Biochemist: Which surface of this Acetobacteraceae monooxygenase does the nanobody cover?

Target: MADGPVVIFVDFANHDFSAERTEALKPMAEEIGRAPGFLWKIWTEDRQAGRAGGVYLFSSRALAETYVEAHRLRLAKRGVHEMVAEYRSINATLSAINHAPVGQLPSGQ

Starting nanobody: QVQLVESGGGLVQAGGSLRLSCAASGFTVGKDSIYWYRQAPGKEREWVAAILLILHKPEYADSVKGRFTISRDNAKNTVYLQMNSLKPEDTAVYYCYVSLRQVYWGQGTQVTVSA

Predicted starting complex, target first:
Amino acid sequence: MADGPVVIFVDFANHDFSAERTEALKPMAEEIGRAPGFLWKIWTEDRQAGRAGGVYLFSSRALAETYVEAHRLRLAKRGVHEMVAEYRSINATLSAINHAPVGQLPSGQ
Amino acid sequence: QVQLVESGGGLVQAGGSLRLSCAASGFTVGKDSIYWYRQAPGKEREWVAAILLILHKPEYADSVKGRFTISRDNAKNTVYLQMNSLKPEDTAVYYCYVSLRQVYWGQGTQVTVSA
């Protein structure tokens, strides 16, 4: 089974976009960075829709799934109930043309 | 299609017990994490318990630890919430919940705990 890097999209309701919320989340951001398989995360917000979330790169699907289960529970304990997560594999050839920060993936080159 | 149906709610005196059931169809209970939530009148929906697939560990909100037990029966494709030592503050509509490609909620079952 070829378990190359995977991208995760996470999305949930959020109504606090204050600088105080950002400061309060810094310890969680540090903890997330220590998750097995974690490579990077872009924290995302949509103030108009009242949504927050992230785009992540993980080294494998299995490690990403473990993270998502733990993160959903962590958010549930904080009152966030409808965390949605989607997984996508990466087109290495096209991503390399645009210099995406996903590293060099195996290809038939 | 995915469907969750809660049952087993009712009226019970403080200190009593109830067992809630969440019968699932359209997915396999043993292959995903399933959560119980509750919503008391005038309050926001809050998480109560979860039975996790990967971590293989039940988890509970602090307010119910030691009193509630989540379990599943894969043969019946059903998840249970055993609620012991019930208190008036446990009065709520109880929902089961799963997140697959999208979020699914059951329609809820009412639990009323009289003083």

Structural biologist: A helical stretch from E65 to K77 and the following loop, H81 to M83, numbering each chain sequentially. All structures and binding effects here come from prediction, not laboratory measurement.

Biochemist: The binder's A50, in CDR2, makes no steady target contact. Does A50->L strengthen, weaken or preserve binding?

Structural biologist: Weakens it greatly, by this estimate. No reliable complex emerges, perhaps because leucine needs more room than this position offers.

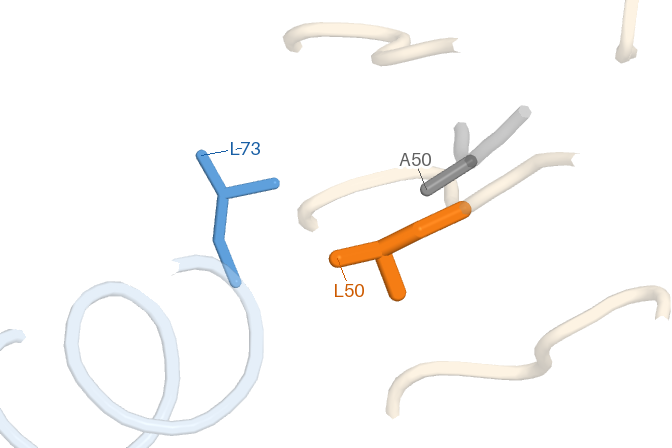
A50->L near target L73, with the old side chain gray, the new one orange and the target blue. Dashes in these pictures mark polar contacts in a single prediction; the discussion ignores those that don't recur across predictions.

Biochemist: The binder's L53 hydrogen-bonds through its backbone to target E69, while E59 rests against target L73 and Y97 against E82. How does a candidate with L53->Q, E59->Y and Y97->W compare?

Structural biologist: Its predicted binding falls far short of the reference, the best design so far. The docking is uncertain, and no single replacement can be blamed.

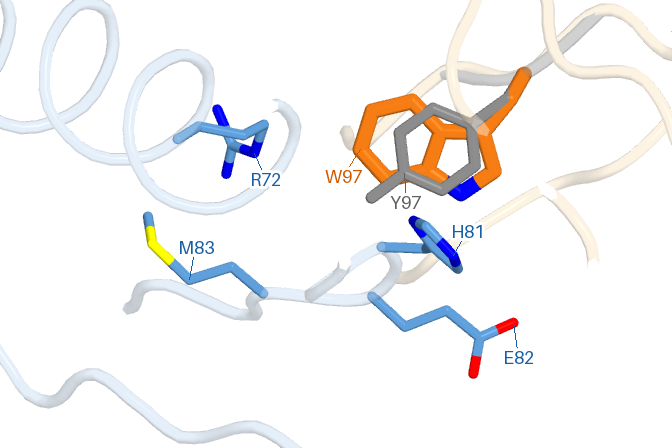
Y97->W, overlaid on the earlier pose, with target R72, H81, E82 and M83.

Biochemist: Does L53->V alone, at that backbone contact with E69, damage the interface?

Structural biologist: No, it likely benefits binding, and this becomes the reference. The backbone bond persists, and the binder's Y37 gains a hydrogen bond to target H81. The shorter, branched side chain may help CDR2 settle.

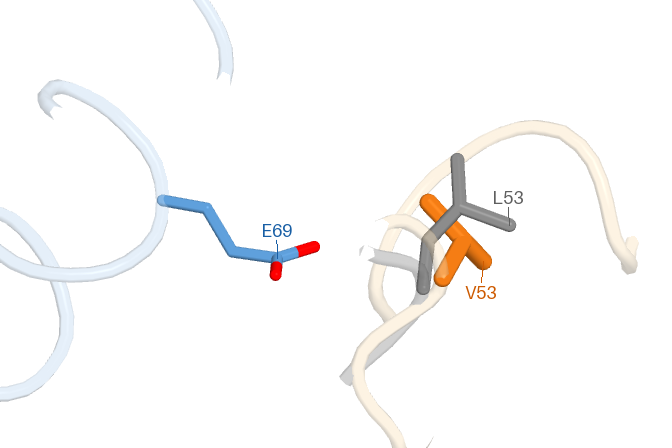
L53->V beside target E69.

Biochemist: In CDR3, R101 lies near another positive charge, the target's R88. Explain what R101->Y does.

Structural biologist: It severely impairs predicted binding, leaving no dependable pose. Removing an apparent repulsion might be expected to help, so the contacts don't explain this.

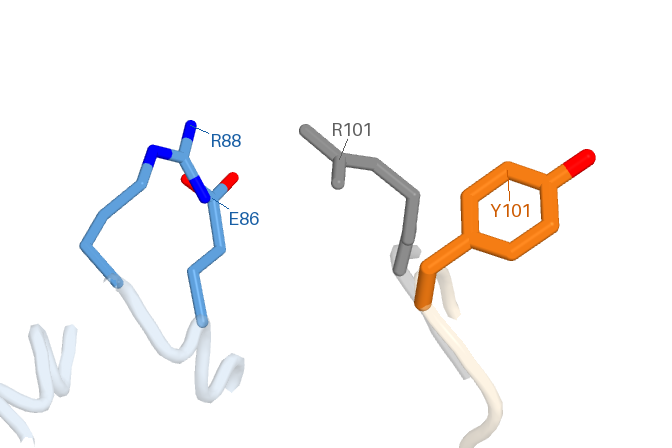
R101->Y near target E86 and R88.

Biochemist: The binder's L52 leans on E69, Y97 touches E82 and bonds to the H81 backbone, and R101 neighbors R88. With L52->I, Y97->F and R101->K, would binding remain the same?

Structural biologist: No, it is predicted to drop sharply, with no clear docking. Phenylalanine lacks tyrosine's hydrogen-bonding hydroxyl, but any of these conservative replacements could be responsible.

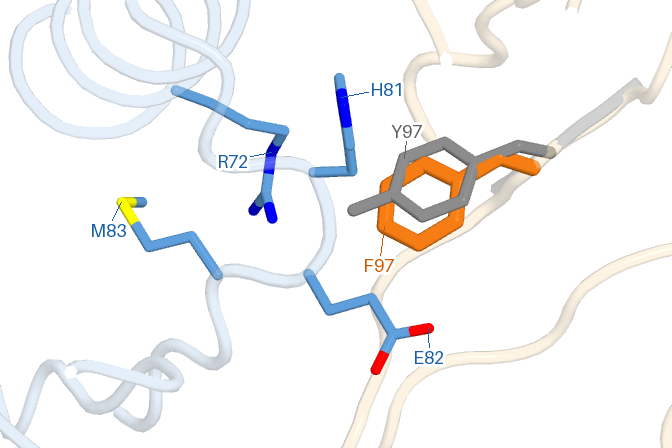
Y97->F with target R72, H81, E82 and M83.

Biochemist: The binder's I54 lies against E65, T66 and E69, bonding to E69 through its backbone. What is your estimate for I54->L?

Structural biologist: It preserves binding, by this estimate. Leucine keeps those contacts, so either isomer seems to fit. Elsewhere, the binder's Y35 bonds to the L73 backbone and L55 reaches A70, while Y97 loses its bond to H81. The reference stays.

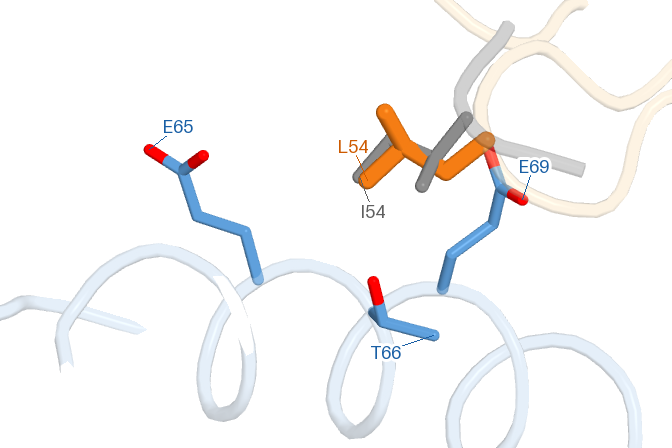
I54->L against target E65, T66 and E69.

Biochemist: The binder's Y35 covers R72 and L73, E59 touches L73, and S99 sits against R72, hydrogen-bonding to it and to the M83 backbone. How does Y35->L with E59->R and S99->I compare?

Structural biologist: It falls far below the reference in predicted affinity and finds no convincing pose. A lost ring, a reversed charge and crowding at 99 are all possible causes.

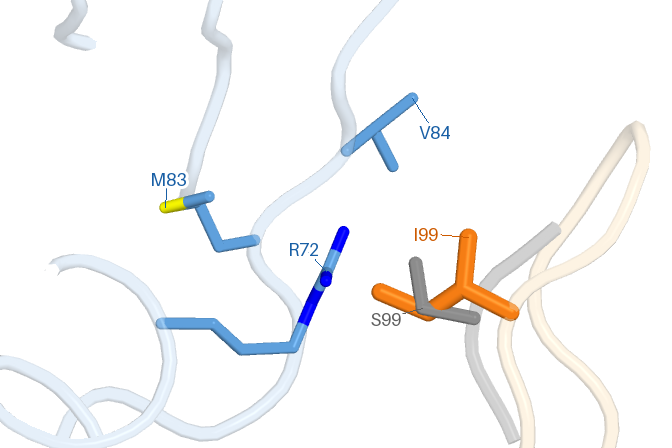
S99->I, overlaid on the earlier pose, with target R72, M83 and V84.

Biochemist: Does S99->A, which removes the hydroxyl facing R72 and M83, damage the interface?

Structural biologist: No, binding likely holds, and the reference stays. Alanine gives up the hydrogen bonds but still touches R72, suggesting that a small side chain suffices.

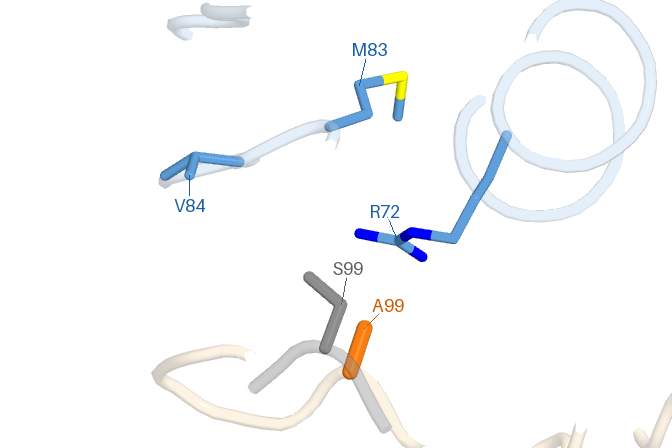
S99->A with target R72, M83 and V84.

Biochemist: What does L52->A do, where the binder's leucine leans on E69?

Structural biologist: It badly impairs modelled binding, and the nanobody has no trustworthy placement. Leucine may support both that contact and the shape of CDR2.

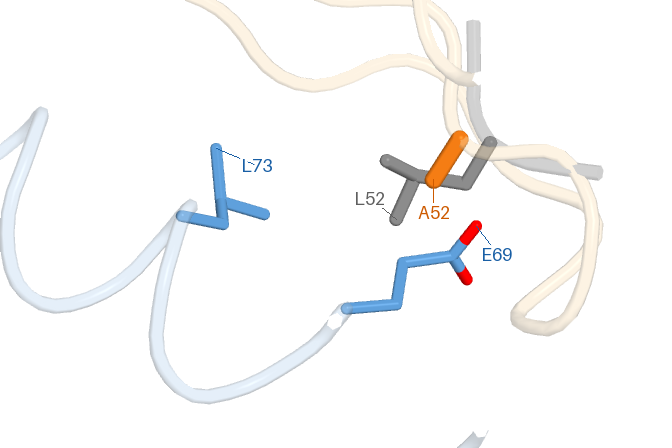
L52->A near target E69 and L73.

Biochemist: The binder's L55 bonds to E69 through its backbone. If L55->K were the only difference, would binding remain the same?

Structural biologist: Yes, it is expected to stay about level, so leucine is retained. Lysine keeps the bond, which needs no particular side chain, and forms no salt bridge.

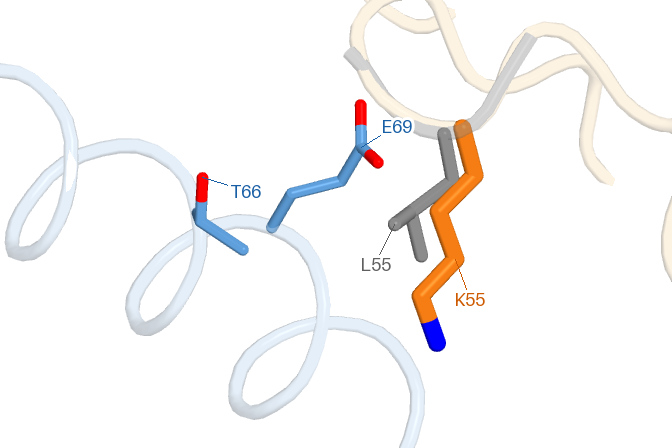
L55->K near target T66 and E69.

Biochemist: Back at the leucine resting on E69, does L52->Y strengthen, weaken or preserve binding?

Structural biologist: Weakens it drastically, by this estimate, with no credible complex. Since alanine also fares poorly, the position probably depends on leucine's particular size and shape.

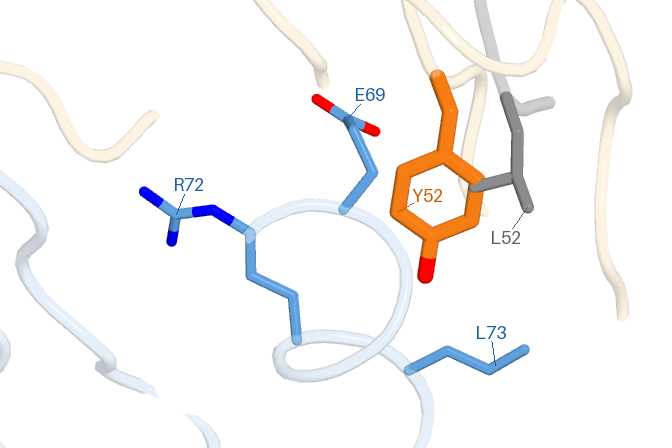
L52->Y with target E69, R72 and L73.

Biochemist: How does R101->L, at the arginine near target R88, compare with the reference?

Structural biologist: It falls far short in the prediction, again without a settled pose. Arginine may support CDR3 or suit the target's nearby acidic E86, but that is conjecture.

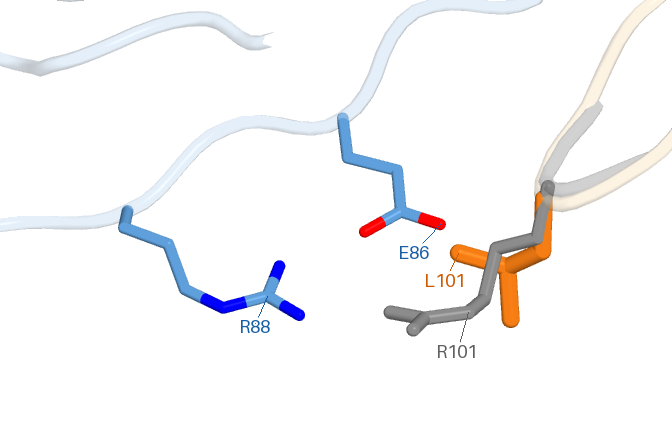
R101->L near target E86 and R88.

Biochemist: Take I54->L, at the contact with E65, T66 and E69, and S99->A, facing R72 and M83. Add V103->N, where the binder's valine touches E82. Does this candidate damage the interface?

Structural biologist: No, it likely benefits binding, and all three enter the reference. L54 keeps E65 and E69 but leaves T66, A99 retains only R72, and N103 still touches E82. The binder's L55 gains A70, while Y97 loses its H81 bond. Polar asparagine may suit an acidic neighbor better than valine, but it is never tried alone, so the gain belongs to the combination.

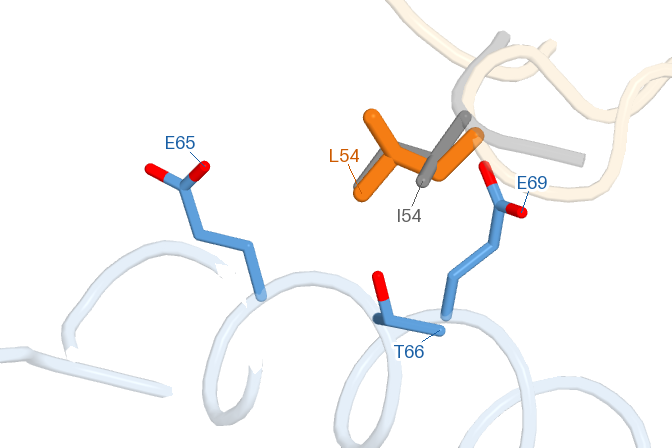
I54->L with target E65, T66 and E69.

Biochemist: The binder's S33 hydrogen-bonds to E69, Y35 lies against R72, and R101 is near R88. Explain what S33->E, Y35->E and R101->L do together.

Structural biologist: They greatly impair predicted binding, and the docking becomes unreliable. Glutamate at 33 could repel E69, but R101->L is already harmful alone, so the glutamates cannot be judged.

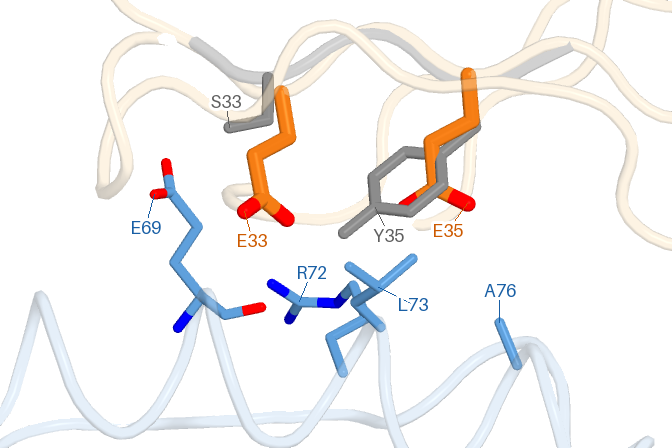
Y35->E and S33->E, overlaid on the earlier pose, with target E69, R72, L73 and A76.

Biochemist: H56, in CDR2, has no lasting contact with the target. Would binding remain the same with H56->K?

Structural biologist: Yes, about the same in the prediction. Lysine doesn't engage the target either, which probably explains the indifference. The reference keeps histidine.

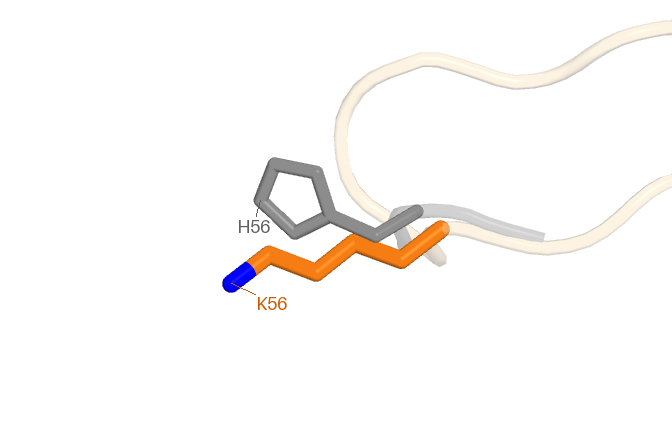
H56->K, with no target residue close enough to draw.

Biochemist: The binder's S33, L52 and V53 all meet E69, by hydrogen bond, packing and backbone bond respectively. What is your estimate for S33->L, L52->G and V53->D?

Structural biologist: Binding weakens, by this estimate, though a pose survives. L33 lies against E69 and bonds to it through its backbone, but G52 and D53 disengage. The binder's L55 picks up L73, L54 loses E65, and Y37 and R45 lose their bonds to H81, although R45 now rests against it. Aspartate may be repelled by E69, while L33 may partly stand in for the missing L52.

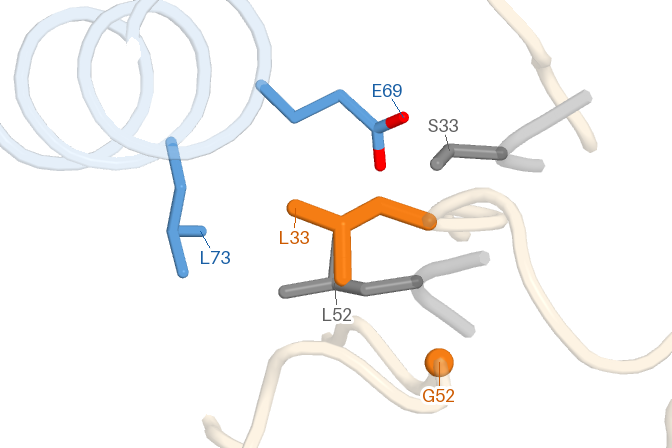
S33->L and L52->G near target E69 and L73.

Biochemist: The binder's P58 makes no steady target contact. How does P58->K compare?

Structural biologist: It outperforms the reference in predicted affinity and is kept. K58 makes no steady contact either, but the binder's L55 now reaches T66. The effect seems indirect, perhaps because removing proline lets CDR2 adjust.

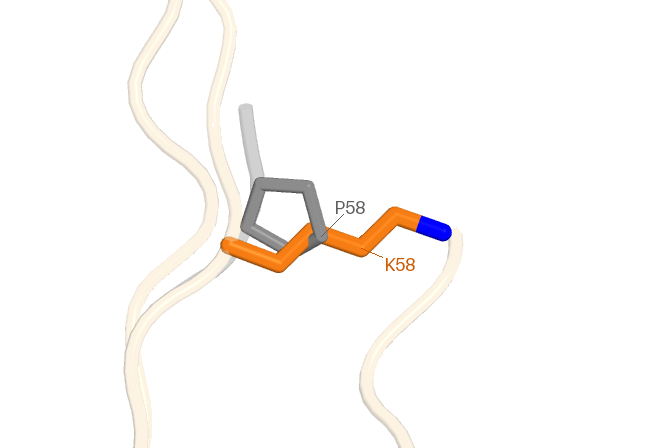
P58->K, with no target residue near enough to show.

Biochemist: Which design is best overall, and what does this target want?

Structural biologist: This last candidate, carrying L53->V, I54->L, P58->K, S99->A and V103->N. Its predicted binding is far better than the starting design's, though the interface is modelled with only moderate confidence.

Final nanobody: QVQLVESGGGLVQAGGSLRLSCAASGFTVGKDSIYWYRQAPGKEREWVAAILVLLHKKEYADSVKGRFTISRDNAKNTVYLQMNSLKPEDTAVYYCYVALRQNYWGQGTQVTVSA

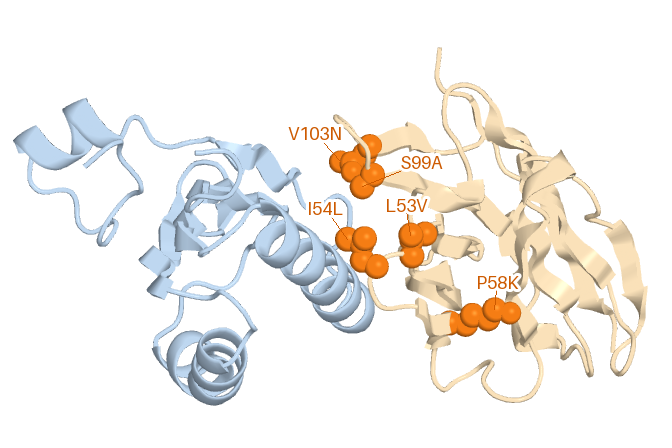
The final complex, with the target pale blue, the binder pale orange and the changed side chains as orange spheres.

Structural biologist: The predictions favor a binder that surrounds target E69, with a hydrogen bond from S33, leucine packing at 52 and backbone bonds from 53 to 55. Valine suits 53, either leucine or isoleucine fits 54, and lysine beats proline at 58.

Along the helix, the binder's aromatic Y35 covers R72 and L73, W47 covers L73, A76 and K77, and acidic E59 forms a salt bridge with K77. A small residue at 99 suffices against R72. At the target's loop, the binder's Y37 and R45 hold H81, while Y97, N103 and W105 meet E82. Several of these are never varied alone, so their importance is inferred from the structure.

The predictions argue against bulk at 50, alanine or tyrosine at 52, and tyrosine or leucine in place of R101. More tentatively, they discourage acidic side chains beside E69.